# Side-chain replacements in a minibinder against a Knr4/Smi1-like protein

The starting design was a helical minibinder of 90 residues, modelled against a Knr4/Smi1-like domain-containing protein from Crossiella, possibly a single domain of it.

Target sequence: MTTWNADHIRATLTAAAAKDPAGDYTLHPVLSEAAVAGFEAQHGITLPEDYRTFLLQVGNGGAGPDYGVHPLGETEPSPGGTLEIAEIGCDHYHHLVLTGPSRGRIWLDPNSGAGSAANFHDWYLTWLAAL

Starting binder sequence: SEEEREVAEKVAAKLKEGDPLPFIILIHQNPPEEVEGVIREVFEILKAAGDREALKRLLEALGARGKKASLKYREFYQKLYAEFSEEASQ

In silico complex, binder last:
Amino acid sequence: MTTWNADHIRATLTAAAAKDPAGDYTLHPVLSEAAVAGFEAQHGITLPEDYRTFLLQVGNGGAGPDYGVHPLGETEPSPGGTLEIAEIGCDHYHHLVLTGPSRGRIWLDPNSGAGSAANFHDWYLTWLAAL
Amino acid sequence: SEEEREVAEKVAAKLKEGDPLPFIILIHQNPPEEVEGVIREVFEILKAAGDREALKRLLEALGARGKKASLKYREFYQKLYAEFSEEASQ
Repeated sequence: MTTWNADHIRATLTAAAAKDPAGDYTLHPVLSEAAVAGFEAQHGITLPEDYRTFLLQVGNGGAGPDYGVHPLGETEPSPGGTLEIAEIGCDHYHHLVLTGPSRGRIWLDPNSGAGSAANFHDWYLTWLAAL
Repeated sequence: SEEEREVAEKVAAKLKEGDPLPFIILIHQNPPEEVEGVIREVFEILKAAGDREALKRLLEALGARGKKASLKYREFYQKLYAEFSEEASQ
């Protein structure tokens, strides 16, 4: 089970907001277990654990790489088994792989898997460390 | 270097085809100090070709990074965007 240091994340975001008042460093409130399980049941999927626990422990999106992490349900799982989780710009997205041998990875190119990060946890914390 | 030219030619060719994703991957997966040379070579290739649509795609990707990269890299991309925008208008 992935455990997030939510206090560290929030403190880092607060410090970043002080340095960059024009940026958006706000996290949405966490989801309930029922809300996450409801989404999973609706789409017949199980979210990768690190992303799932982020929604429960840290926040339902907001502050994150590029244009920020989408709230759960803003986008729907693709037929190819990926979920757009953050907009890069230029009509491109970070994609969380939901199914298959690459499940849990973050792809920039959902067709080839190019631009891969190992998982949501490392993807998010890499961004956080660069603030 | 020759490796930088090879990467730049591949990325530029994709931009000419209407596909900015190889460029987006390049700049998202590497610190700016490691890829500045490649970025500049891509611009020169597209400028020499006179390919205004590919240059627009390059500038849009740089502009997005200048808005949304981490604070420590944002100025780098903003400077490139401004420089390339000026040169492309000539």

The binder's second helix lay across a largely uncharged surface, with Leu21 against target His92 and Asp109, Ile24 against Ile88 and His92, and Ile25 against Leu108. Binder His28 rested on target Ile88 and Leu108 and formed a hydrogen bond to Asp66. From the fourth helix, Arg65 made a salt bridge with that aspartate, while Lys68 lay along target Asp66 and Tyr67. Further on, binder Ser70 and Lys72 met target Ala130, Leu71 met Lys19 and Asp20, and Arg74 paired with Asp20.

All structures were computed, and the effect of each replacement was inferred from those predictions rather than measured. Each trial was compared with the best design up to that point, called the template.

## Trial 1: p.Ile24Leu

The replacement p.Ile24Leu was predicted to be beneficial. From the second helix, isoleucine had contacted target Ile88 and His92; leucine kept both and also reached Cys90. Moving the branch one carbon away from the backbone probably fitted the same hydrophobic volume better to this patch. The variant became the template.

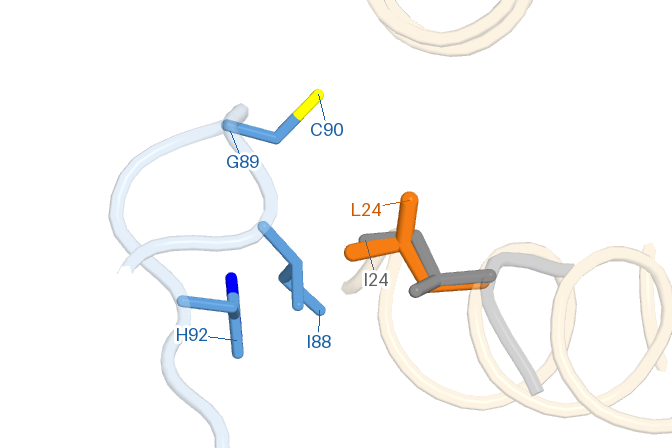
Close-up of p.Ile24Leu, with the old side chain in gray, the new one in orange, and target Ile88, Gly89, Cys90 and His92 in blue. Throughout, dashed lines are the polar contacts of just the one model drawn; the discussion ignores those that don't recur across predictions.

## Trial 2: p.Leu21Pro, p.Ile25Gln and p.Lys68Glu

Together, p.Leu21Pro, p.Ile25Gln and p.Lys68Glu caused a large predicted loss, and the template was kept. No reliable binding arrangement emerged. Previously, Leu21 had contacted target His92 and Asp109, Ile25 had covered Leu108, Ala114 and Gly115, and Lys68 had lain against Asp66 and Tyr67. Reduced hydrophobic cover and a negative charge beside Asp66 were both plausible causes, but could not be separated.

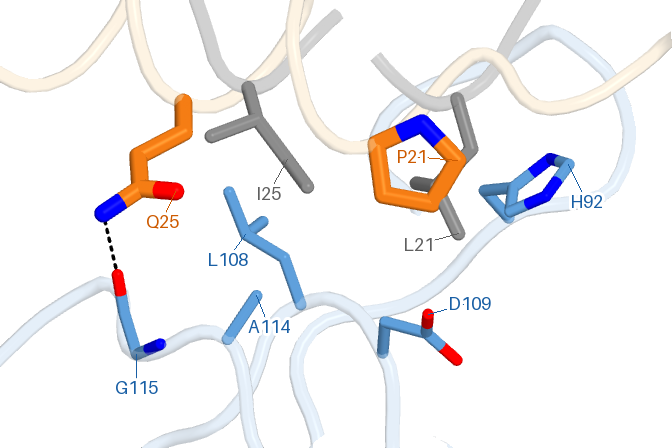
Close-up of p.Leu21Pro and p.Ile25Gln with target His92, Leu108, Asp109, Ala114 and Gly115.

## Trial 3: p.Arg65Tyr

Predicted affinity decreased with p.Arg65Tyr, which was discarded. Arginine in the fourth helix had formed a salt bridge with target Asp66, whereas the uncharged tyrosine only grazed it. Binder Leu24 also lost its contact with target Cys90. The result suggested that charge pairing here helped to seat the wider interface.

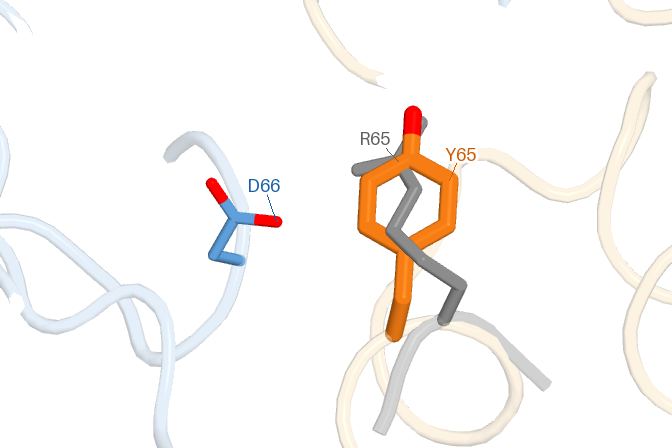
Close-up of p.Arg65Tyr with target Asp66.

## Trial 4: p.Ala13Phe

The replacement p.Ala13Phe was predicted to be neutral and was not retained. Neither residue made a persistent target contact from this position in the first helix, so the ring had nothing on the target to cover. Contacts of binder His28 with target Leu108 and of Ser70 with Ala130 disappeared without evident cost.

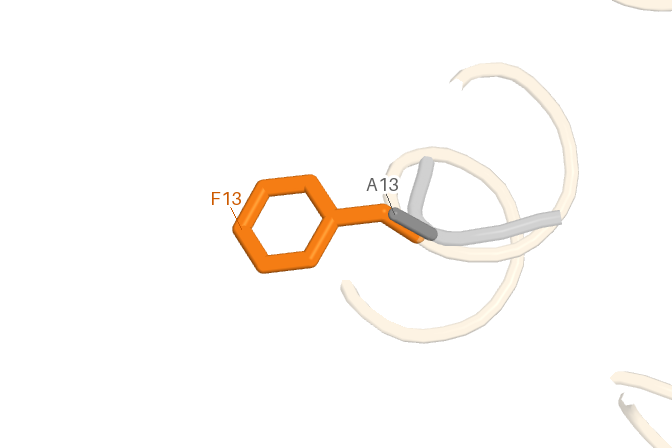
Close-up of p.Ala13Phe, with no target residue near enough to be drawn.

## Trial 5: p.Glu60Met

The modelled interaction was about as strong with p.Glu60Met, so the template stood. Glutamate in the fourth helix had rested against target Cys90, which methionine only brushed. Although methionine would suit a cysteine neighbour chemically, it apparently did not lie close enough to profit.

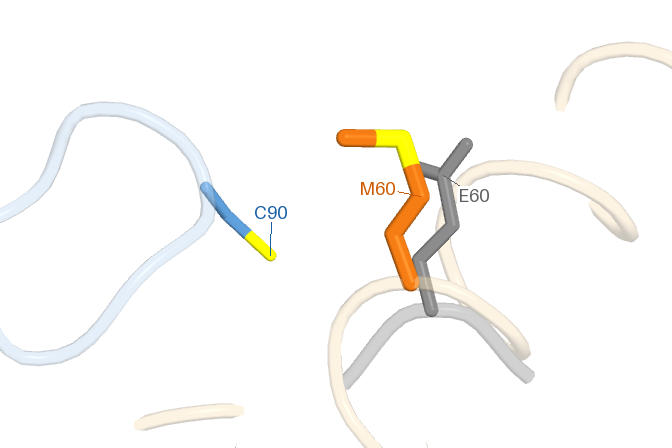
Close-up of p.Glu60Met with target Cys90.

## Trial 6: p.Gln29Leu, p.Glu44Arg and p.Glu87Leu

Combining p.Gln29Leu, p.Glu44Arg and p.Glu87Leu gave a predicted gain, and all three entered the template. Only position 29, in the second helix, contacted the target: leucine stayed against Gly115 but gave up the glutamine's hydrogen bond to the Ser116 backbone. Positions 44 and 87, in the third and fifth helices, had no lasting target contact before or after. Binder Ile25 lost its contact with target Gly115, as did Ser70 with Ala130.

These contacts did not explain the gain. Removing two glutamates might have eased repulsion from the acidic target, but no replacement was tested alone.

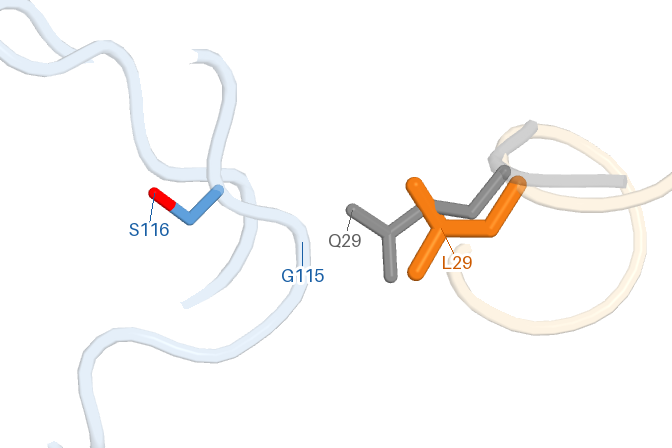
Close-up of p.Gln29Leu with target Gly115 and Ser116.

## Trial 7: p.Leu71Phe

The p.Leu71Phe variant was expected to be a weaker binder and was set aside. Both side chains leaned on target Asp20 from the fifth helix, so the contacts offered no clear explanation. The large, rigid ring may have been harder to accommodate beside this charged loop residue.

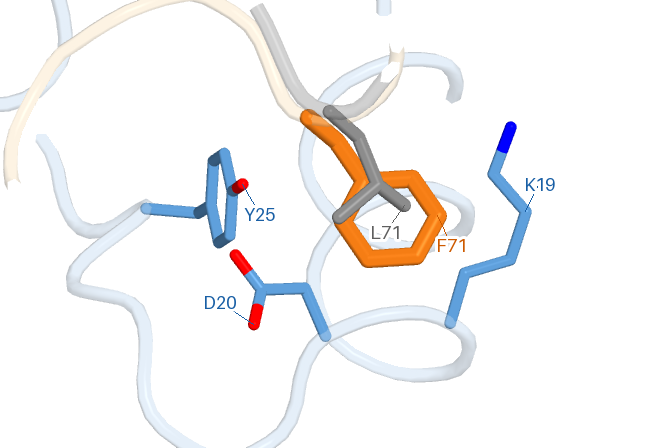
Close-up of p.Leu71Phe with target Lys19, Asp20 and Tyr25.

## Trial 8: p.Leu71Pro

With p.Leu71Pro, predicted affinity was essentially unchanged, and leucine was kept. Proline exchanged the contact with target Asp20 for one with Leu131. Proline is often tolerated at the start of a helix, and its compact ring against a nonpolar neighbour may have compensated for the lost contact.

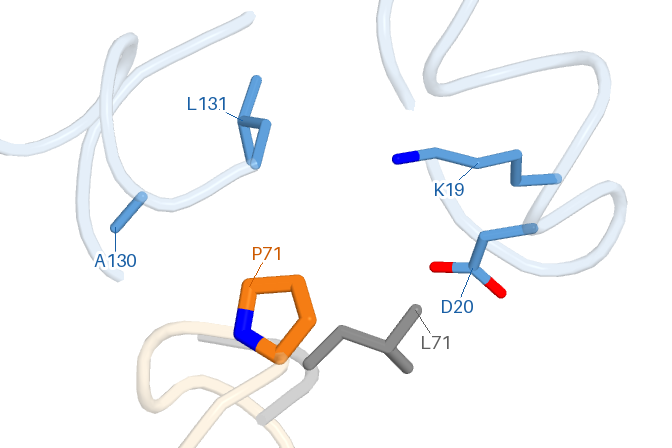
Close-up of p.Leu71Pro with target Lys19, Asp20, Ala130 and Leu131.

## Trial 9: p.His28Asn, p.Ala64Lys and p.Arg74Gly

The combination of p.His28Asn, p.Ala64Lys and p.Arg74Gly was predicted to be strongly deleterious and was rejected. The binder could no longer be placed with confidence. His28 had provided a hydrogen bond to target Asp66 and contact with Ile88, Arg74 had paired with Asp20, and Ala64 had sat at the margin of Tyr67, Ile88 and Gly89. Shortening the histidine, deleting the salt bridge or crowding in a lysine could each have contributed.

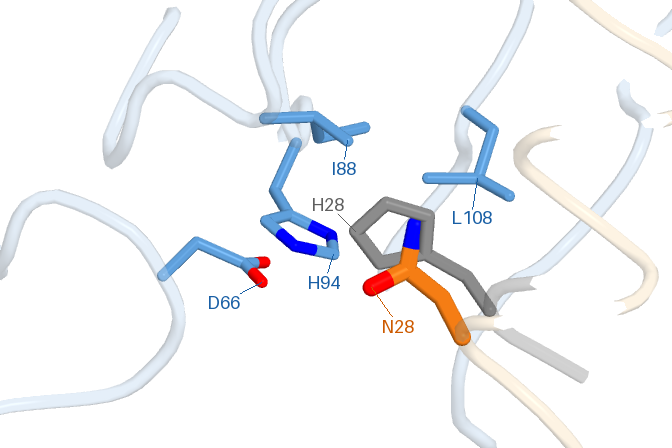
Close-up of p.His28Asn with target Asp66, Ile88, His94 and Leu108.

## Trial 10: p.Ser70Leu

Predicted affinity increased greatly with p.Ser70Leu, which was carried forward. In the template, the serine in the loop between the fourth and fifth helices had scarcely reached target Ala130. Leucine packed against this helical residue. The longer, nonpolar side chain probably buried hydrophobic surface that the small hydroxyl-bearing one had left exposed.

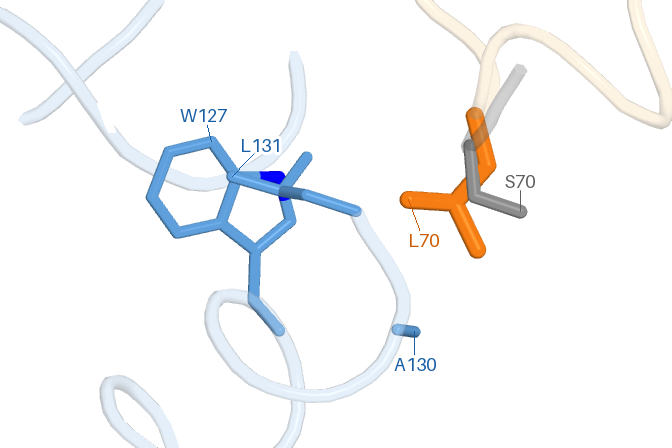
Close-up of p.Ser70Leu with target Trp127, Ala130 and Leu131.

## Trial 11: p.Leu24Phe, p.Leu29Gly and p.Leu70Asn

The modelled interaction became much weaker with p.Leu24Phe, p.Leu29Gly and p.Leu70Asn, and none was adopted. Phe24 kept target Ile88 and Cys90 but lost His92, and Gly29 no longer held Gly115. Asn70 exchanged close packing on Ala130 for glancing contacts with Trp127, Ala130 and Leu131. A new contact between binder Leu21 and target Leu108 did not compensate. The result agreed with a preference for a nonpolar residue at position 70, although the blame could not be apportioned.

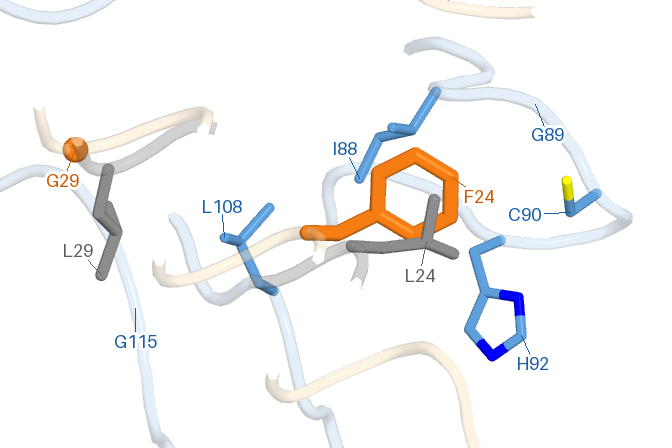
Close-up of p.Leu24Phe and p.Leu29Gly with target Ile88, Gly89, Cys90, His92, Leu108 and Gly115.

## Trial 12: p.Lys67Ala

Neither a gain nor a loss was predicted for p.Lys67Ala, and the template remained. The lysine, in the fourth helix, had only skimmed target Tyr67, and alanine made no regular contact. This peripheral side chain therefore seemed to contribute little.

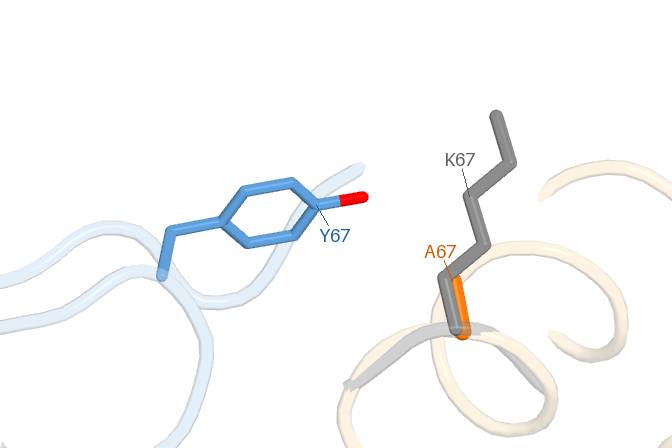
Close-up of p.Lys67Ala with target Tyr67.

## Trial 13: p.Glu60Gln

The replacement p.Glu60Gln left predicted affinity about level and was not kept. Like methionine, glutamine loosened the contact with target Cys90, suggesting that neither close packing nor negative charge was essential here. Binder His28 meanwhile traded its hydrogen bond to target Asp66 and its contact with Ile88 for contacts with His94 and Leu108, so it appeared to have more than one workable arrangement.

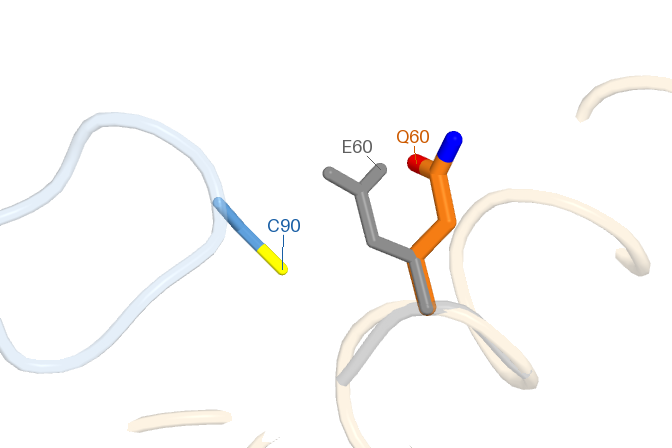
Close-up of p.Glu60Gln with target Cys90.

## Trial 14: p.Lys68Leu

A predicted loss followed p.Lys68Leu, so lysine stayed. Both residues lay against target Asp66 and Tyr67 from the fourth helix, leaving the difference unexplained by contacts alone. Lysine may have suited this loop because it combined a slender chain beside the aromatic ring with a positive charge near the aspartate.

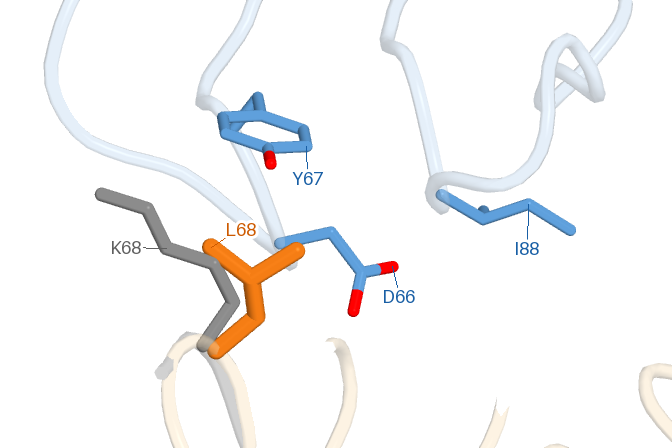
Close-up of p.Lys68Leu with target Asp66, Tyr67 and Ile88.

## Trial 15: p.Leu21Val

The replacement p.Leu21Val was predicted to be deleterious and was dropped. Leucine had spanned target His92 and Asp109, but valine reached only Asp109, and binder Leu24 lost target Cys90. Since valine is also hydrophobic, the loss probably reflected its shorter reach or its branching close to the helix backbone.

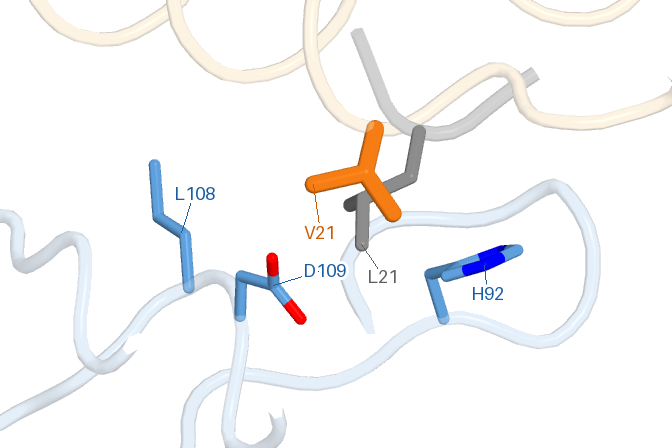
Close-up of p.Leu21Val with target His92, Leu108 and Asp109.

## Trial 16: p.Pro20Glu, p.Ala64Tyr and p.Lys68Arg

A variant carrying p.Pro20Glu, p.Ala64Tyr and p.Lys68Arg was expected to bind more weakly and did not replace the template. Glu20, in the second helix, added target Cys90 to the proline's contact with His92. Tyr64 pressed against Tyr67, Gly89 and Cys90, where alanine had made only marginal contacts, and Arg68 retained Asp66 and Tyr67. More contact thus brought no predicted benefit. Crowding or partial burial of the glutamate was possible, but neither was isolated.

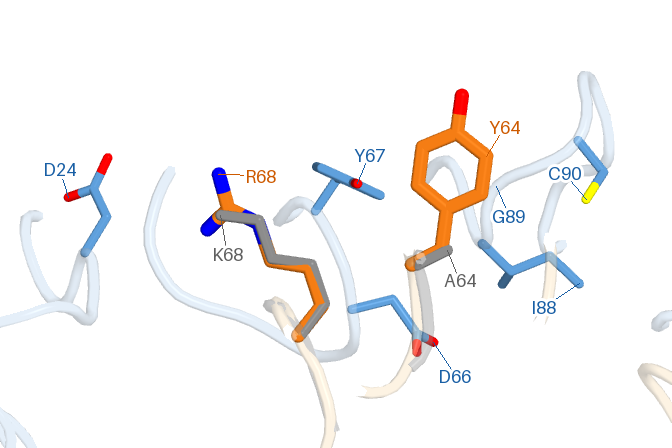
Close-up of p.Ala64Tyr and p.Lys68Arg with target Asp24, Asp66, Tyr67, Ile88, Gly89 and Cys90.

## Trial 17: p.Leu24Ala, p.Lys67Met and p.Leu71Arg

Predicted affinity fell sharply with p.Leu24Ala, p.Lys67Met and p.Leu71Arg, and the template was unchanged. The modelling yielded no dependable complex. Leu24 had covered target Ile88, Cys90 and His92, Leu71 had met Lys19 and Asp20, and Lys67 had been peripheral to Tyr67. Truncating Leu24 was a plausible cause, though a long, charged arginine near target Lys19 might also have interfered.

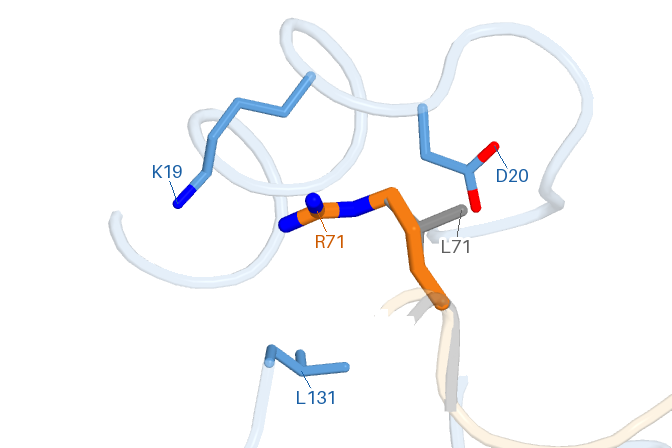
Close-up of p.Leu71Arg with target Lys19, Asp20 and Leu131.

## Trial 18: p.Ala61Ile

The modelled interaction weakened with p.Ala61Ile, which was not adopted. From the fourth helix, isoleucine packed against target Cys90, which alanine had only approached. However, binder Leu24 lost Cys90 and Lys68 lost target Asp66. The added bulk seemed to make its own contact at the expense of existing ones.

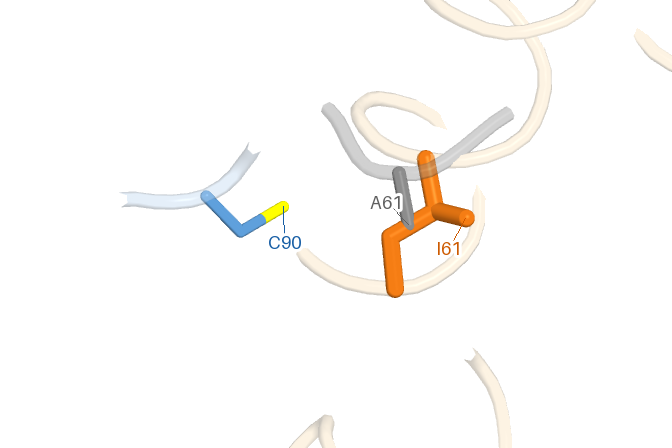
Close-up of p.Ala61Ile with target Cys90.

## The resulting design

The best design overall came from trial 10 and carried p.Ile24Leu, p.Gln29Leu, p.Glu44Arg, p.Ser70Leu and p.Glu87Leu. Its interface was predicted with confidence, and it was expected to be a much stronger binder than the starting design.

Final binder sequence: SEEEREVAEKVAAKLKEGDPLPFLILIHLNPPEEVEGVIREVFRILKAAGDREALKRLLEALGARGKKALLKYREFYQKLYAEFSELASQ

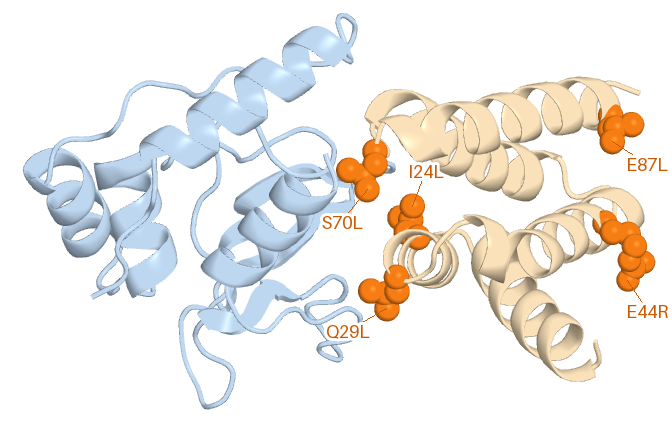
The whole final complex, with the target in pale blue, the binder in pale orange and the side chains that differ from the start as orange spheres.

## What the predictions favored

The predictions favored well-fitted aliphatic side chains on two target surfaces. One was the strand region of Ile88, Cys90 and His92, where leucine outperformed isoleucine at binder position 24 and valine at position 21; Ile25 and Leu29 extended this face to target Leu108 and Gly115. The other was target Ala130, where leucine at binder position 70 gave the largest predicted gain from a single replacement.

Around target Asp66 and Tyr67, the predictions favored the basic binder residues Arg65 and Lys68 over the uncharged alternatives tried. Binder His28 and Arg74 supplied polar contacts to target Asp66 and Asp20, although neither was tested alone. Binder positions 13, 60 and 67 tolerated the single replacements tried, and position 71 accepted leucine or proline.

The changes to avoid, on these predictions, were shortening Leu21, removing the positive charges near target Asp66, and adding bulk at binder positions 61 or 71, and possibly 64. Several variants with lower predicted affinity lost the contact between binder Leu24 and target Cys90, which suggested that a new contact was worth having only if it left the established packing intact.